Fitting a minibinder to a TerB family protein

How can a small helical protein cover exposed aromatic side chains while also satisfying the charges and backbone groups around them? That is the problem at this site on the TerB family tellurite resistance protein from Fulvivirga, where helices and loops place greasy surfaces beside lysines, arginines and histidines.

The target sequence is: MKSISVNTKLYYLLTYADGELHEKEKEMGEKMLWHEAMSKEKFNDQISILEKESKEAIFADCMKELKSFTQNDQINCLAWMCLIANADGFMDKNEWDLIYRIYHKQLGLTLSDITARQKELHRFIMQYRDIPEASATPAKKPETEVKKSDYKPSKSDKPKLSFPM

The starting 64-residue minibinder is: MSYEEKRQDIINFIKYELEQDFVSFFMTPVENNPELSEEERDEYFDKILDKAKEFKEILDRIFQ

All structures and binding outcomes here are computed predictions, and none comes from an assay. Each design mutates the binder and is compared with the parent sequence, the best so far, which changes only when a design improves on it.

What does M1L do at the binder's amino terminus? It is predicted to diminish binding. Neither methionine nor leucine touches the target consistently. A hydrogen bond from the backbone of binder E31 to target H104 disappears, but the local contacts do not explain the result.

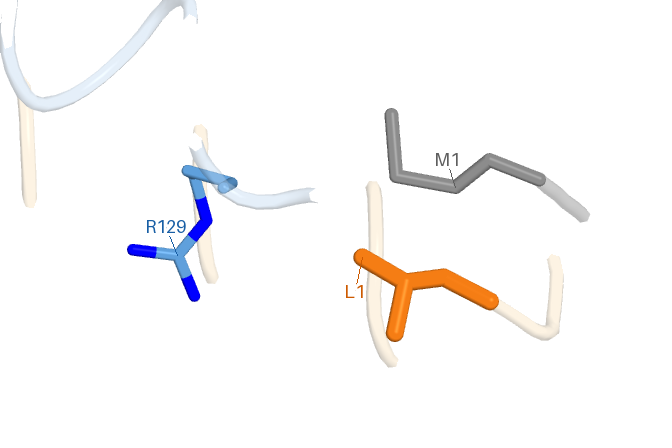
M1L near target R129, with the old side chain gray, the new one orange and target residues blue. Each close-up shows one of several predicted models, with close polar atoms joined by dashes; only those that persist from model to model count as bonds in the text.

How does E31R, in the binder's first helix, fare? The mutation is predicted to diminish binding sharply. Glutamate lies against target Y103 and H104 and hydrogen bonds to both. The variant cannot be placed reliably, so blaming the lost acceptor or reversed charge is an inference.

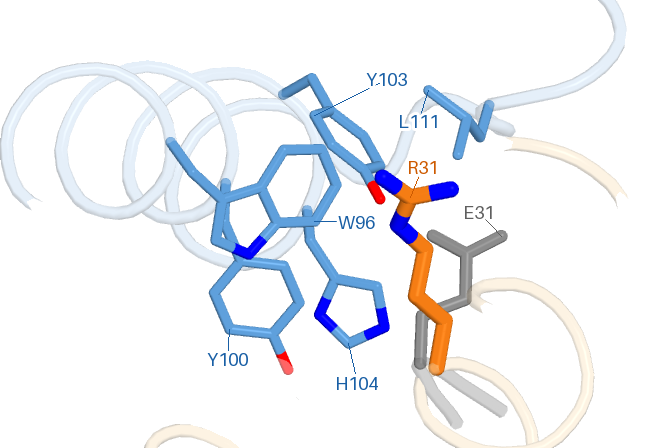
E31R laid onto the parent's pose, with target W96, Y100, Y103, H104 and L111.

What follows when Y16F removes a hydroxyl from the first helix? This is predicted to boost binding, and the design becomes the parent sequence. Phenylalanine gives up a hydrogen bond to the target's L83 backbone, keeps the packing against L83, N86 and H122, and adds A87. Perhaps that bond did not repay the cost of taking the hydroxyl out of water.

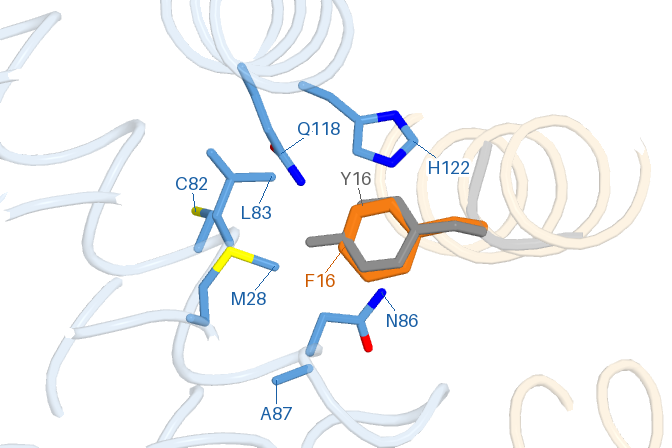
Y16F among target L83, N86, A87 and H122.

Does F55L, in the second helix, matter? It is predicted to boost binding and is carried forward. Neither residue makes a lasting target contact here, but the pose shifts. Binder F16 reaches target C82 and Q118, and binder E19 hydrogen bonds to target N86, while binder E17 leaves target H122. The benefit therefore seems indirect.

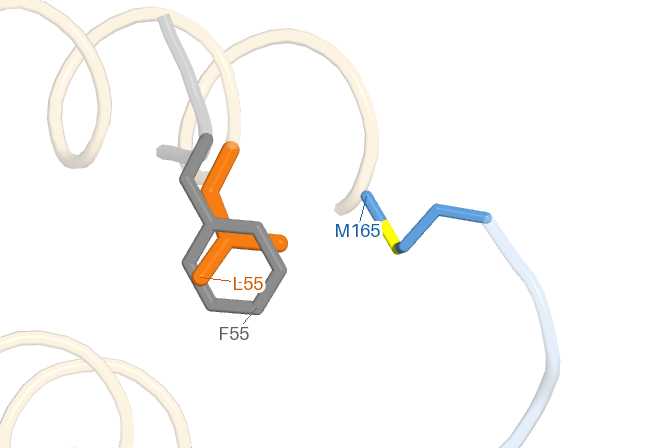
F55L with target M165, the old binder laid onto the new pose.

What comes of reversing a second-helix charge with K56E? Predicted binding diminishes steeply. Lysine rests on target F90; glutamate keeps that contact, touches G89 and hydrogen bonds to the F90 backbone. However, binder E19 loses its hydrogen bonds to target N86 and the M91 backbone, which may outweigh the local gain.

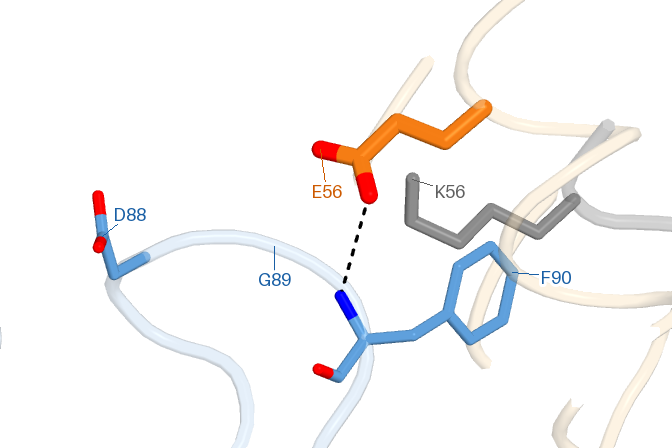
K56E beside target D88, G89 and F90.

How does the second helix take D42W? The change is predicted to diminish binding. Aspartate hydrogen bonds to target Y100 and pairs with K105, whereas tryptophan only leans on D97 and Y100. Binder E38 also loses its salt bridge to target K105, suggesting that bulk poorly replaces these polar links.

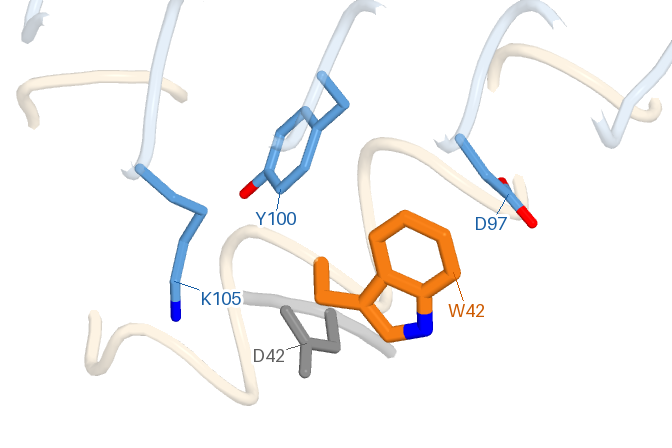
D42W with target D97, Y100 and K105.

What if F16S trades the ring for a small polar group? It is predicted to boost binding and joins the parent sequence. Serine surrenders target C82, L83, Q118 and H122 but keeps N86, and its backbone hydrogen bonds to that of G89. Binder N12 and K15 now meet the same target loop, and binder D9 pairs with target K24. Removing the ring plausibly lets helix and loop draw together.

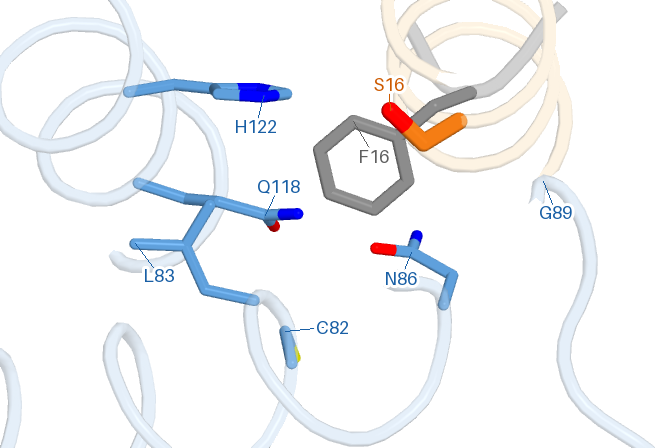
F16S among target C82, L83, N86, G89, Q118 and H122.

Where does E19Y, in the first helix, lead? It is predicted to diminish binding greatly. Glutamate nestles against target F90, M91 and W96, hydrogen bonding to W96 and the M91 backbone. The variant has no dependable pose, but tyrosine probably cannot imitate a compact carboxylate there.

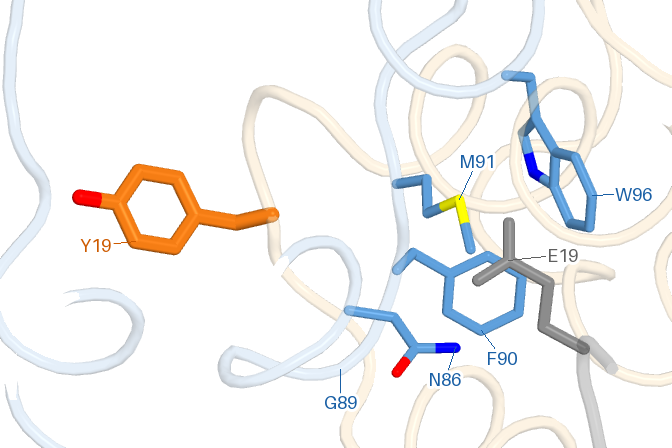
E19Y laid onto the parent's pose, with target N86, G89, F90, M91 and W96.

What do D9Q+S16H do together in the first helix? The pair is predicted to diminish binding severely. Binder position 9 exchanges its salt bridge with target K24 for contact with M126, and position 16 leaves target N86 and G89 for H122. The pose shifts and further loop contacts vanish, though neither mutation can be blamed alone.

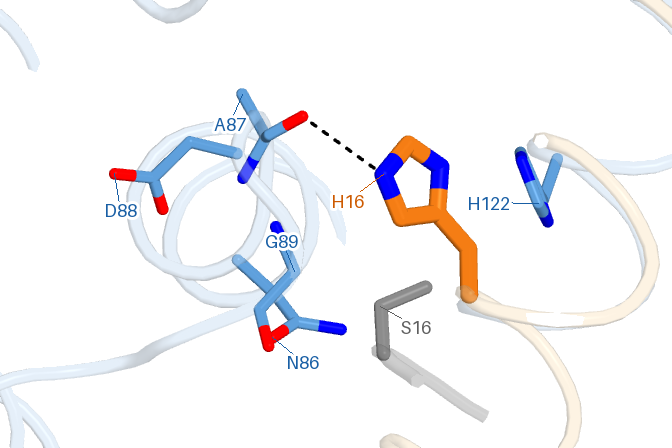
S16H with target N86, A87, D88, G89 and H122.

How does E31R behave in the present parent sequence? Here it is predicted to diminish binding. Glutamate touches target T110 and hydrogen bonds to Y103 and the L111 backbone, while arginine bonds only to the G108 backbone. This spot appears to prefer an acceptor to a donor.

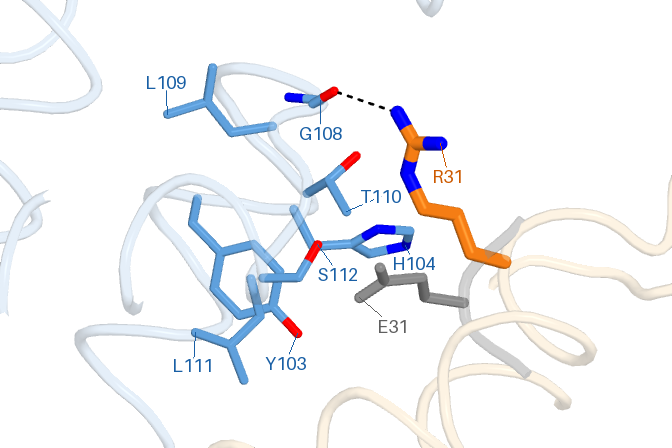
E31R near target Y103, G108, T110 and L111.

What is the effect of S16Q? Predicted binding stays about the same. Glutamine trades serine's backbone link to target G89 for hydrogen bonds with N86, A87 and H122. The two arrangements seem comparable, so small size is not essential.

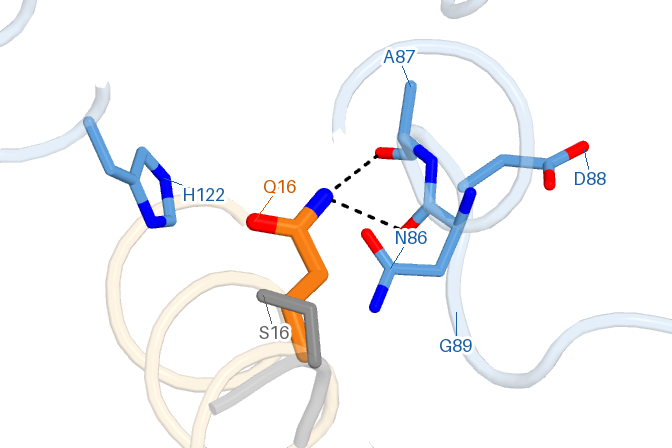
S16Q beside target N86, A87, G89 and H122.

Does the extra methyl group of S24T count in the first helix? It leaves predicted binding essentially unchanged. Both residues touch target L111 and S112, and threonine adds a hydrogen bond to T115. Packing lost by binder E19 and V23 may offset that gain.

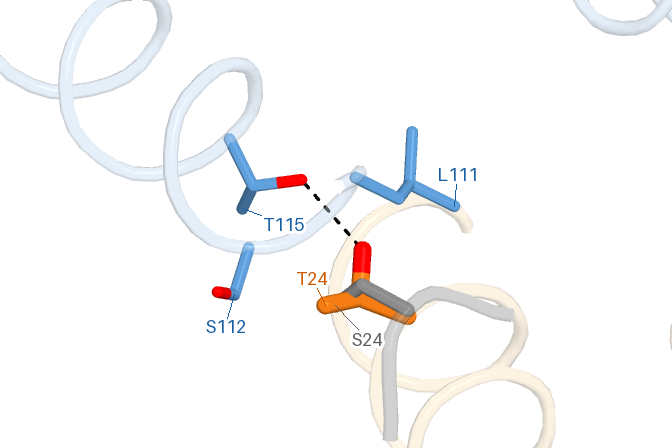
S24T with target L111, S112 and T115.

What about N12H, earlier in that helix? Binding is predicted to hold steady. Asparagine touches target D88 and G89, and histidine only D88. Binder Q20 switches its hydrogen bond from target Q118 to N86, in a rearrangement with no apparent net benefit.

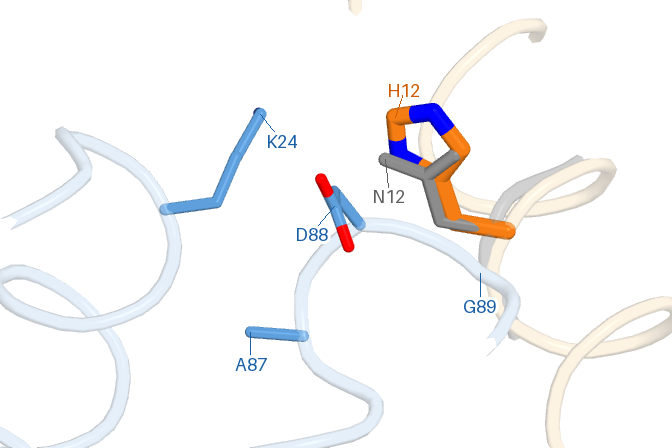
N12H near target K24, A87, D88 and G89.

What happens when D46E lengthens a second-helix acid? The predicted effect on binding is neutral. Either acid forms a salt bridge with target K93 while sitting near negatively charged D97, so attraction and repulsion both persist.

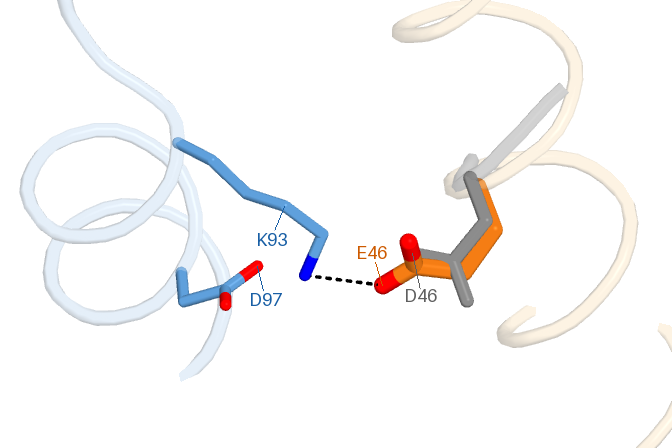
D46E with target K93 and D97.

How does E31R+N32G fare, where the first helix meets a loop? This design is predicted to diminish binding drastically. Arginine bonds to the backbone of target G108 and L109 but forfeits glutamate's bonds to Y103 and L111. Binder N32 only grazes target T110, and glycine has no regular partner. Added flexibility might contribute, but N32G is not tested alone.

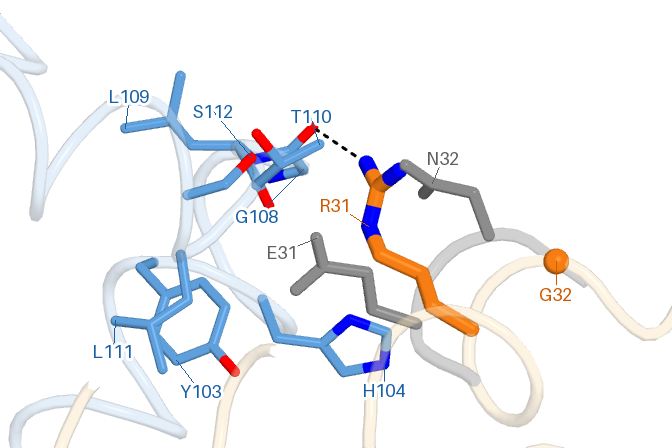
E31R+N32G with target Y103, H104, G108, L109, T110 and L111.

What results from Q20M+E38N, one mutation in each helix? Together they are predicted to boost binding, and both are kept. Methionine loses glutamine's hydrogen bond to target Q118 but retains packing with C82, W96, T115 and Q118 and adds L111. Asparagine drops glutamate's links to target H104 and K105. A nonpolar side chain plausibly suits the pocket around binder position 20, although neither mutation is isolated.

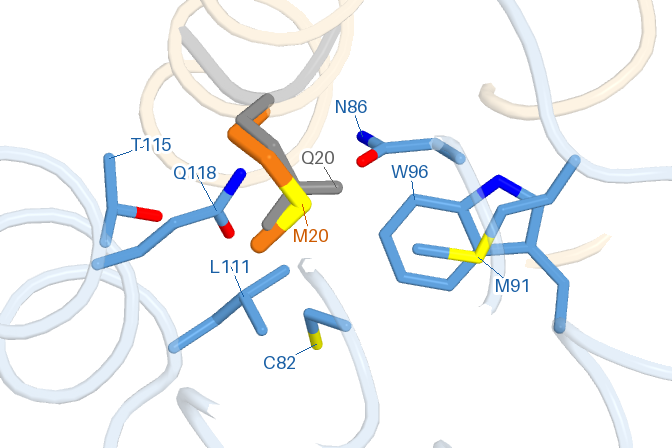
Q20M among target C82, W96, L111, T115 and Q118.

This last design is the best overall. It carries Y16S+Q20M+E38N+F55L and is predicted to bind far better than the start.

Its sequence is: MSYEEKRQDIINFIKSELEMDFVSFFMTPVENNPELSNEERDEYFDKILDKAKELKEILDRIFQ

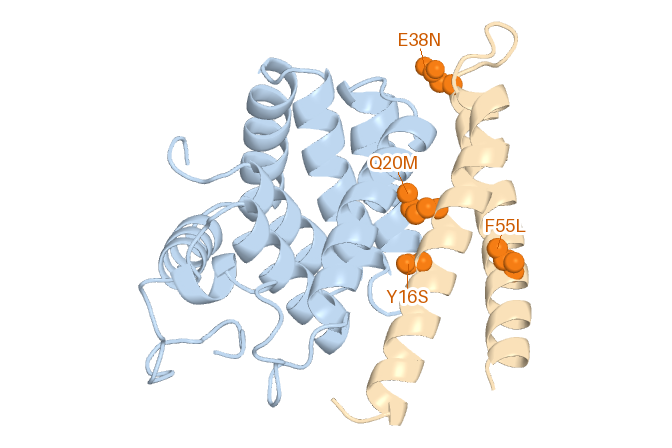
The final complex, with the target pale blue, the binder pale orange and side chains that differ from the start as orange spheres.

The predictions favor a binder with a nonpolar center. In the confidently modelled final interface, binder M20, V23, F45 and L49 gather around target W96, while binder L55, K56 and L59 cover target F90. At binder position 16, serine or glutamine is preferred to phenylalanine or tyrosine, apparently because either can hydrogen bond with the target backbone from N86 to G89.

Around that center, the predictions favor well-placed acids on the binder: E19 for target W96 and the M91 backbone, E31 for target Y103 and the L111 backbone, and D42 for target Y100 and K105. Binder D9, E17, D21 and D46 supply further salt bridges, and positions 12, 24 and 46 tolerate the substitutions tried. The predictions disfavor bulky aromatics at binder positions 19 and 42, charge reversal at 31 and 56, the D9Q+S16H pair and, for unclear reasons, leucine at position 1.